Q: A tryptophan on one of the target's helices sits amid several side chains of a nanobody binder. The target is Rho GTPase-activating protein 20-like isoform X1, from Murinae.

Target sequence: MQYLTCTREDLSPDMETLGEKGTLLDDRPRNLLFQGSVALRRGWRRKKYHFFLFTDVLVVSKNIHRKKFKIKDIIPLRYLWISDSADLLGGDNRIACKSIILFWPMEKLVATFRTKEEKKWWYFFLQRSITNAKKRG

Starting nanobody: QVQLVESGGGLVQPGRSLRLSCAASGYTISNYFMAWYRQAPGKQRELVASIDDEGSTLYADSVKGRFTISRDNGKNTVYLQMNSLKPEDTAVYYCNVNEIDYWGQGTQVTVSS

Here is the predicted structure of the unmutated complex.
Amino acid sequence: MQYLTCTREDLSPDMETLGEKGTLLDDRPRNLLFQGSVALRRGWRRKKYHFFLFTDVLVVSKNIHRKKFKIKDIIPLRYLWISDSADLLGGDNRIACKSIILFWPMEKLVATFRTKEEKKWWYFFLQRSITNAKKRG
Amino acid sequence: QVQLVESGGGLVQPGRSLRLSCAASGYTISNYFMAWYRQAPGKQRELVASIDDEGSTLYADSVKGRFTISRDNGKNTVYLQMNSLKPEDTAVYYCNVNEIDYWGQGTQVTVSS
């Protein structure tokens, strides 16, 4: 089981630990582009997780200590699709307007953010990073 | 070929201001989100500010109220106005249009007495 350790002030993950787990094969530096808390549905309860968006992967993690995160999934962006379609999200518009559906092979994840503004920025960073990753590969 | 050229960095005393510019060529920025990142010695590159195609902005907590991102689509340029500079703002600053692999040379900002 791998852990991601962050600095106190900016929650930046330890790149050496993540690099050993990553799926990127070229020699380009892996940059942390965006990060933040997210609510993911597990069963009938929504639980708090943390996203770290890198140039090539999205890391789904759970904070276990102040600066230590347990990695739950590493999703290669080249195999990732996202949508904010209300039809696919279903249900309550208040939740749907703050949510993004993530798809990758054999998997689906509904991520809900605290506000529409936070979701907007997450959608932007994810969409652009995915597009760039698919152009490379 | 897309090129982004950062400028406006320098050595300044704490409390002073600097204005960074990011000129784009081979690429029209008007339909794109633009961002400034910075990298301090021994730290990872971090997001400082973003501006969307409609002018809406996002700031890191450490710079809110002190830094202002703006764009001039007519000049194909993005700016970062940095007021009340602190030693912890010392870093190389990069602009980025699109979370891509290319990171130019950036512009050095050093805040020191």
């Amino acid at each position: 089981m791998q852990y991601l350790t962050c600095t106190r002030e900016d929650l930046s993950p330890d790149m050496e630990t993540l690099g050993e787990k990553g799926t990127l094969l070229d020699d380009r530096p892996r940059n942390l582009l965006f990060q933040g808390s997210v609510a993911l549905r597990r069963g009938w309860r929504r639980k708090k997780y943390h996203f770290f968006l890198f140039t090539d992967v999205l890391v789904v993690s759970k904070n276990i200590h102040r600066k230590k995160f347990k990695i739950k999934d590493i999703i290669p962006l080249r195999y990732l699709w996202i949508s904010d379609s209300a039809d696919l999200l279903g249900g309550d518009n208040r939740i749907a307007c703050k949510s993004i559906i993530l798809f990758w092979p054999m998997e689906k994840l509904v991520a809900t953010f605290r506000t529409k503004e936070e979701k907007k920025w997450w959608y932007f960073f994810l969409q652009r990073s995915i597009t760039n990753a698919k152009k490379r590969g | 070929q897309v090129q982004l050229v950062e400028s406006g960095g320098g050595l300044v005393q704490p409390g002073r201001s600097l204005r960074l510019s990011c000129a784009a060529s081979g690429y029209t920025i008007s339909n794109y989100f633009m961002a400034w990142y910075r990298q301090a010695p021994g730290k990872q590159r971090e997001l400082v500010a973003s501006i969307d195609d409609e002018g809406s902005t996002l700031y890191a907590d450490s710079v809110k109220g002190r830094f202002t991102i703006s764009r001039d689509n007519g000049k194909n340029t993005v700016y970062l106005q940095m007021n009340s500079l602190k030693p912890e703002d010392t870093a190389v600053y990069y602009c980025n249009v699109n979370e891509i692999d290319y990171w130019g040379q950036g512009t050095q900002v050093t805040v020191s007495s």

How do the two meet?

A: That tryptophan is Trp121, numbering each chain sequentially rather than by an antibody scheme. The binder's Phe33, Ser50 and Leu58 rest against it, while binder Asp52 and Asp101 form salt bridges with target Lys120 and Arg136, respectively. All structures and binding effects here are computed predictions, not measurements.

Q: In the first round, how does Tyr32Ser+Ile100Tyr affect the binder's affinity?

A: Predicted affinity increases, and this becomes the working design. Position 32 has no steady contact either way. Ile100 lies against target Asn132, which Tyr100 only grazes, while binder Glu46 gains a hydrogen bond to target Ser12. Contacts at the mutated positions don't explain the gain.

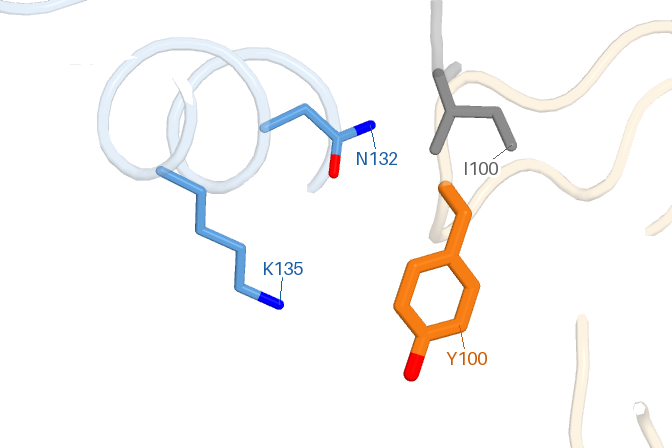
Ile100Tyr is shown with the old side chain gray, the new one orange, and target Asn132 and Lys135 blue. These views use one predicted model apiece and draw its polar contacts as dashes; the description keeps to bonds found in a majority of the models.

Q: Is binding preserved, improved or reduced following Phe33Tyr+Thr57Arg+Glu99Asp+Tyr100Phe?

A: Greatly improved, in the prediction, and all four join the working design. Phe100 nestles among target Leu33, Phe125, Arg128 and Ser129, with a backbone hydrogen bond to Asn132. Shedding the hydroxyl plausibly lets the ring enter this partly nonpolar pocket, though no mutation is isolated. Tyr33 keeps the contacts with target Trp121 and Phe124, and positions 57 and 99 stay peripheral.

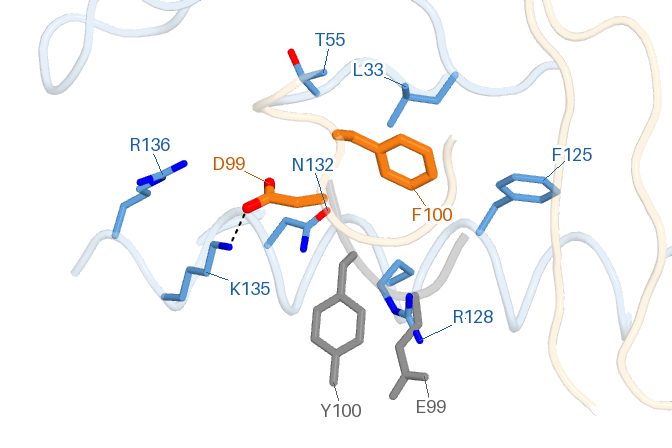
Tyr100Phe+Glu99Asp is shown with target residues including Leu33, Phe125, Arg128 and Asn132.

Q: What does Ile51Val+Asp52Asn+Leu58Phe+Asp101Glu do to binding?

A: It sharply weakens predicted binding, so the working design stays. No reliable pose emerges to explain why. The mutations look mild, but Asn52 lacks the charge that pairs with target Lys120, and Glu101 lengthens a side chain that already bridges target Arg28 and Arg136.

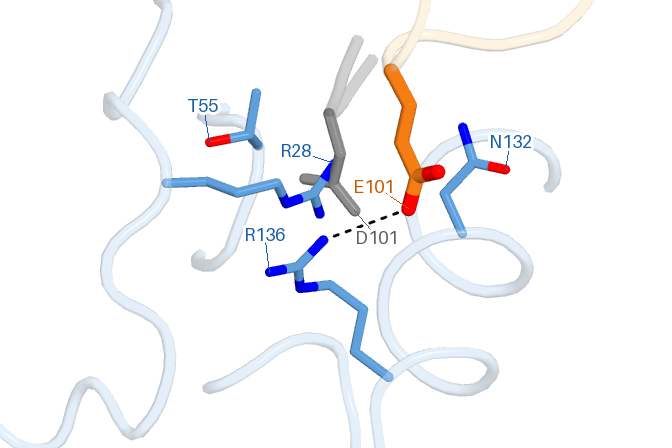
Asp101Glu appears with target Arg28, Thr55, Asn132 and Arg136.

Q: If we swap in Ile51Leu+Asn98Ser, does the binder hold on any differently?

A: Yes, its modelled hold is far weaker. Position 51 still just brushes target Trp121. Ser98 gains a backbone hydrogen bond to target Arg128, but binder Phe100 loses its bond to target Asn132, and binder Asp101 its packing against target Arg136. The binder's CDR3 loop may be sitting less snugly.

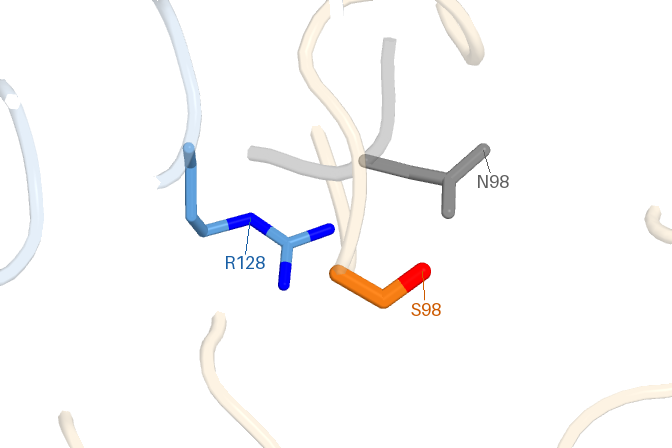
Asn98Ser is shown beside target Arg128.

Q: Where does Asp52Asn+Ser56Phe+Asp99Val+Phe100Asn stand relative to the working design?

A: Far behind in predicted binding, with no dependable pose. It removes both an acid facing target Lys120 and the ring lying against target Leu33 and Phe125, and either loss could matter.

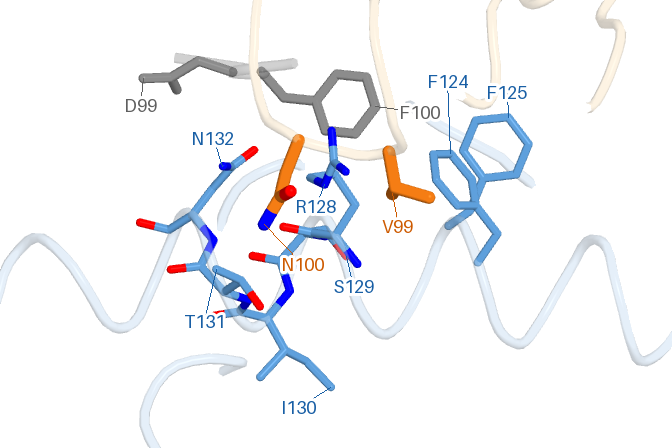
Phe100Asn+Asp99Val is overlaid on the working design's pose near target Phe125, Arg128 and Asn132.

Q: What is the effect of Ser56Gly+Leu58Asp+Phe100Asn+Tyr102Phe on affinity?

A: Computed affinity decreases, and the binder docks differently. Leu58 had covered target Phe34 and Trp121, whereas Asp58 meets target Trp44 and forms a salt bridge with target Arg45. Asn100 moves to target Met106 and Glu107. Making two nonpolar contacts polar probably leaves the original site less attractive.

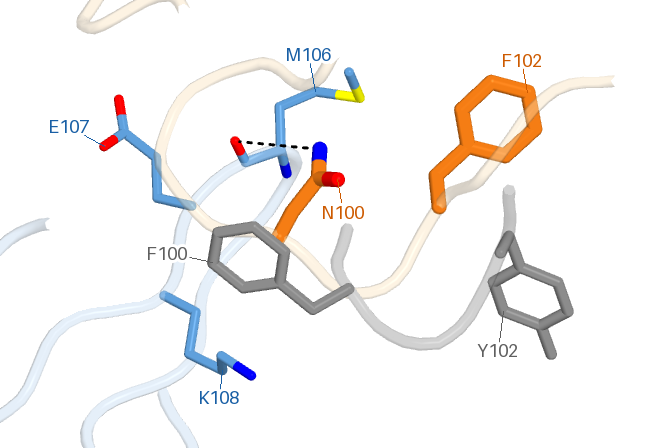
Phe100Asn+Tyr102Phe appears with the old binder overlaid, near target Met106, Glu107 and Lys108.

Q: Does Leu58Phe+Asp99His+Asp101His+Tyr102Arg preserve, improve or reduce binding?

A: Predicted binding is greatly reduced, and no pose is trustworthy. Removing two acids and adding an arginine makes CDR3 more positive, which likely suits target Arg28, Arg128 and Arg136 poorly.

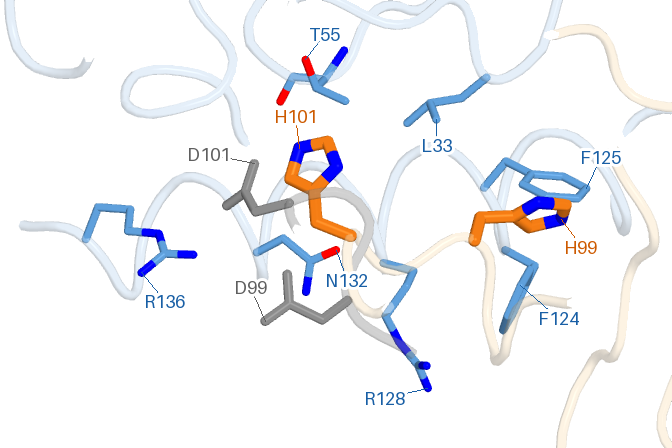
Asp101His+Asp99His is overlaid on the working design's pose near target Arg128, Asn132 and Arg136.

Q: What happens to binding with Ser50Thr+Glu54Arg+Asp99Ala+Phe100Val?

A: It weakens greatly in the model. Arg54 gives up Glu54's salt bridge to target Lys120, and the smaller Val100 only skims target Arg128 and Asn132. Thr50 and Ala99 both pick up target Phe125, apparently without making up the difference.

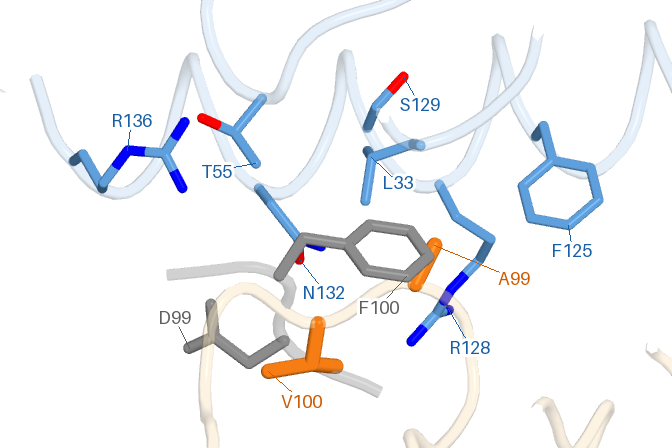
Phe100Val+Asp99Ala is shown with target residues including Leu33, Phe125, Arg128 and Asn132.

Q: With Ile51Phe+Glu54Gln+Val97Tyr+Asn98Asp, does the binder's grip change?

A: Yes, it is predicted to loosen considerably. Asp98 gains a salt bridge to target Arg128, but neutral Gln54 loses the one to target Lys120. Tyr97 keeps neither Val97's packing against target Phe124 nor its backbone bond to target Arg128, perhaps because the ring is too bulky there.

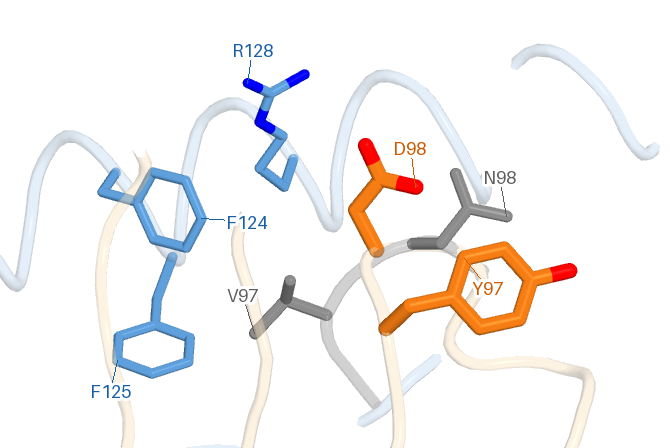
Asn98Asp+Val97Tyr appears with target Phe124, Phe125 and Arg128.

Q: How does Tyr33Val+Asp52Leu+Asp101Tyr+Tyr102Asn compare with the working design?

A: It falls far behind in computed binding. Val33 no longer reaches target Trp121. Leu52 still touches target Lys120, and Tyr101 spreads over target Arg28, Thr55, Arg136 and their neighbours, but neither can form a salt bridge. Extra packing seems a poor substitute for paired charges here.

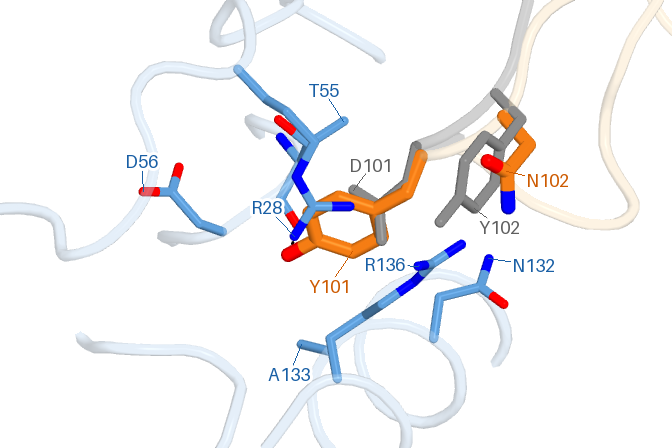
Asp101Tyr+Tyr102Asn is shown with target residues including Arg28, Thr55 and Arg136.

Q: How does affinity respond to Ala35Leu+Ser56Trp?

A: Predicted affinity drops steeply. Both positions go from glancing contact to packing, Leu35 against target Phe124 and Phe125, and Trp56 against target Glu117. However, the pose shifts, and binder Gln44 and Asp101 lose their packing against target Met15 and Arg136, respectively. The added bulk may pry the binder out of place.

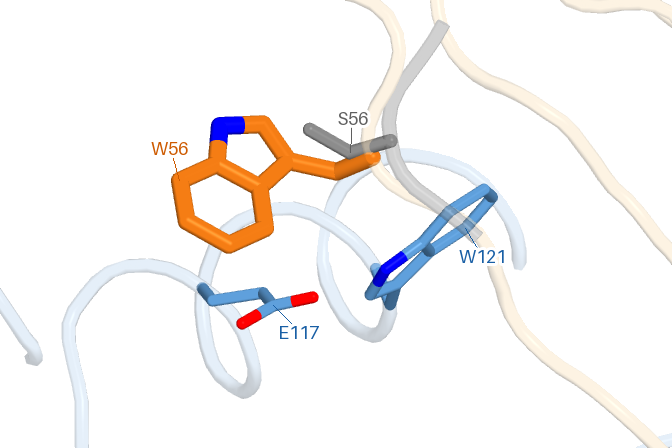
Ser56Trp appears beside target Glu117 and Trp121.

Q: After Tyr33Thr+Asp52Ile, is binding preserved, improved or reduced?

A: Much reduced, by prediction, with no convincing pose. In the working design both positions touch target Trp121, and Asp52 also pairs with target Lys120. Losing a ring and a charge together probably undermines that patch.

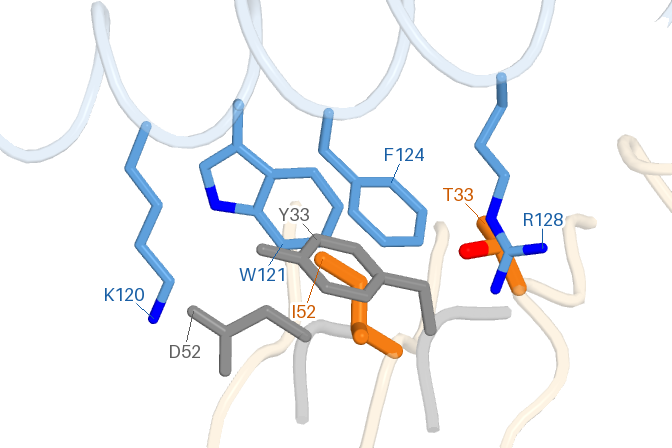
Tyr33Thr+Asp52Ile is shown with target Lys120, Trp121, Phe124 and Arg128.

Q: What does Glu54Lys+Leu58Gly+Phe100Tyr+Asp101Gly do to binding?

A: It severely weakens modelled binding. The binder adopts another pose, with Tyr100 against target Trp104, Glu107 and Leu109. At the original site, Lys54 would face a like charge in target Lys120, and the glycines would supply neither Leu58's packing nor Asp101's salt bridges, which may explain the move.

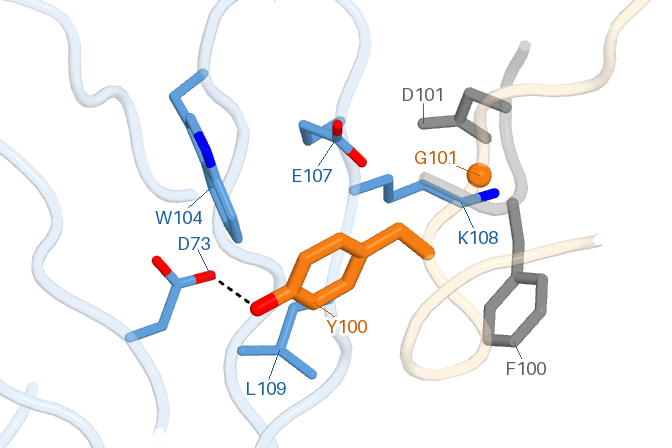
Phe100Tyr+Asp101Gly appears with the old binder overlaid, near target Asp73, Trp104, Glu107, Lys108 and Leu109.

Q: If we swap in Glu54Tyr+Ser56Trp+Asn98Glu+Phe100Thr, is the hold any different?

A: Yes, it is expected to be far weaker. The pose is too uncertain to read, but plausible costs are the loss of Glu54's attraction to target Lys120 and a small polar threonine replacing the Phe100 ring.

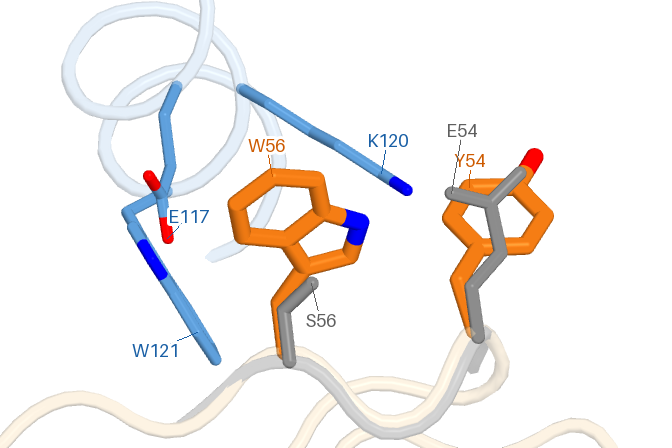
Glu54Tyr+Ser56Trp is overlaid on the working design's pose near target Glu117, Lys120 and Trp121.

Q: Where does Asn98Gly+Asp99Asn stand against the working design?

A: Far behind, as predicted, although both original residues touch the target only lightly. As with Ser98, Gly98 makes a backbone bond to target Arg128, while binder Phe100's bond to target Asn132 and binder Asp101's packing against target Arg136 disappear. Positions 98 and 99 may help arrange their neighbours in the loop.

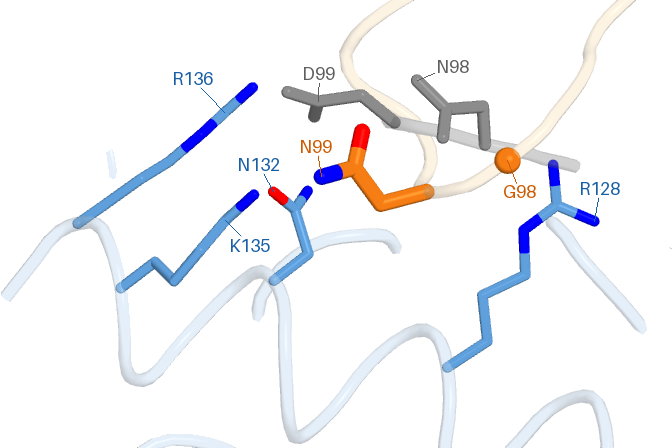
Asp99Asn+Asn98Gly is shown with target Arg128, Asn132, Lys135 and Arg136.

Q: What effect does Ser50Asp+Asp101Lys have on affinity?

A: Computed affinity decreases greatly. The binder sits differently, with position 50 leaving target Trp121 for target Trp44 and Arg45, and Lys101 finding no steady partner. The original pose would press an acid against a tryptophan and put a lysine beside two arginines, both presumably unfavorable.

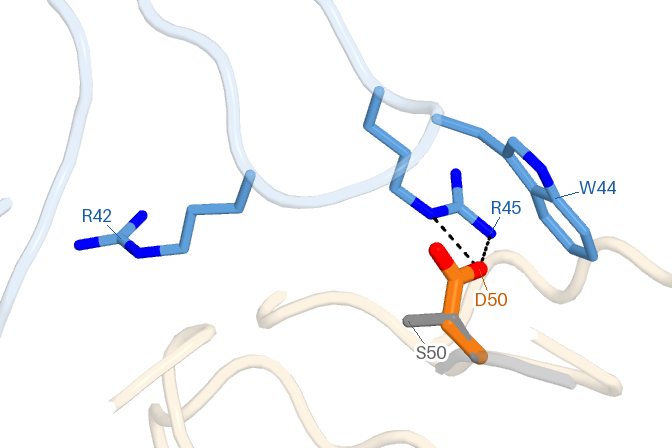
Ser50Asp appears with the old binder overlaid, near target Arg42, Trp44 and Arg45.

Q: Is binding preserved, improved or reduced with Ser56Val+Leu58Asn+Phe100Ile+Asp101Asn?

A: Heavily reduced in the prediction, with no reliable pose. Asn101 resembles aspartate in shape but offers no charge to target Arg28 and Arg136. Asn58 and Ile100 may also cover the target's aromatic patch less well, and these effects can't be separated.

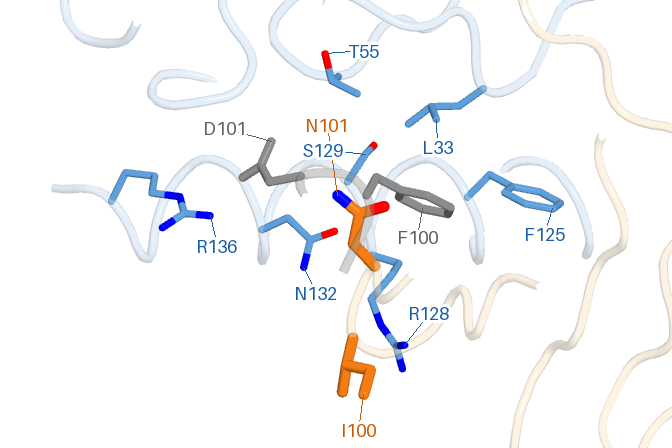
Phe100Ile+Asp101Asn is overlaid on the working design's pose near target Leu33, Phe125, Asn132 and Arg136.

Q: What does Ser56Glu+Val97Asn+Asp99Val+Tyr102Arg do to binding?

A: It greatly weakens predicted binding, and the working design stays. Without a credible pose the cause is uncertain. Polar Asn97 may suit target Phe124 less than valine does, and Glu56 could be repelled by target Glu117.

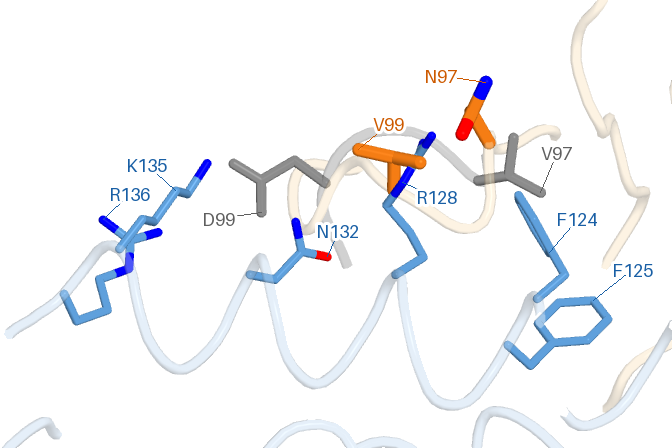
Asp99Val+Val97Asn is overlaid on the working design's pose near target Phe124, Arg128 and Asn132.

Q: Which design comes out best overall?

A: The one from the second round, which differs from the start by Tyr32Ser+Phe33Tyr+Thr57Arg+Glu99Asp+Ile100Phe. It is predicted to bind far better than the starting nanobody, with moderate confidence in the modelled interface.

Final sequence: QVQLVESGGGLVQPGRSLRLSCAASGYTISNSYMAWYRQAPGKQRELVASIDDEGSRLYADSVKGRFTISRDNGKNTVYLQMNSLKPEDTAVYYCNVNDFDYWGQGTQVTVSS

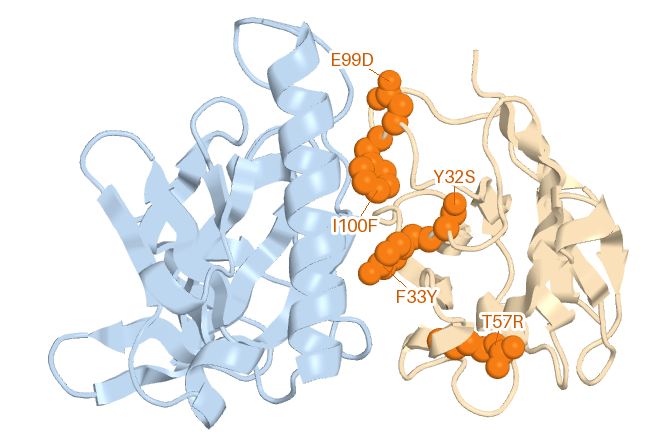
The whole complex shows the target in pale blue and the binder in pale orange, with side chains that differ from the start as orange spheres.

Q: So what does this target want from a binder?

A: The predictions favor a nonpolar centre flanked by acids. In the centre, they favor a phenylalanine at binder position 100, against target Leu33 and Phe125, and an aromatic ring at binder position 33, over target Trp121 and Phe124. Aliphatic side chains complete the cover, with binder Leu58 on target Phe34 and Trp121, and binder Val97 on target Phe124. The framework's Tyr37 and Leu47 also meet this patch, though no round varies them.

On one flank, binder Asp52, Asp53 and Glu54 gather around target Lys120. On the other, binder Asp101 pairs with target Arg28 and Arg136.

The predictions disfavor neutralizing or reversing the acids at binder positions 52, 54 and 101, shrinking the central side chains or making them polar, adding bulk at 35 and 56, and disturbing the loop at 98 and 99. Because every round combines mutations, each of these preferences is an inference. Across them, the predictions favor keeping the central packing and both charged flanks together over gaining new contacts at their expense.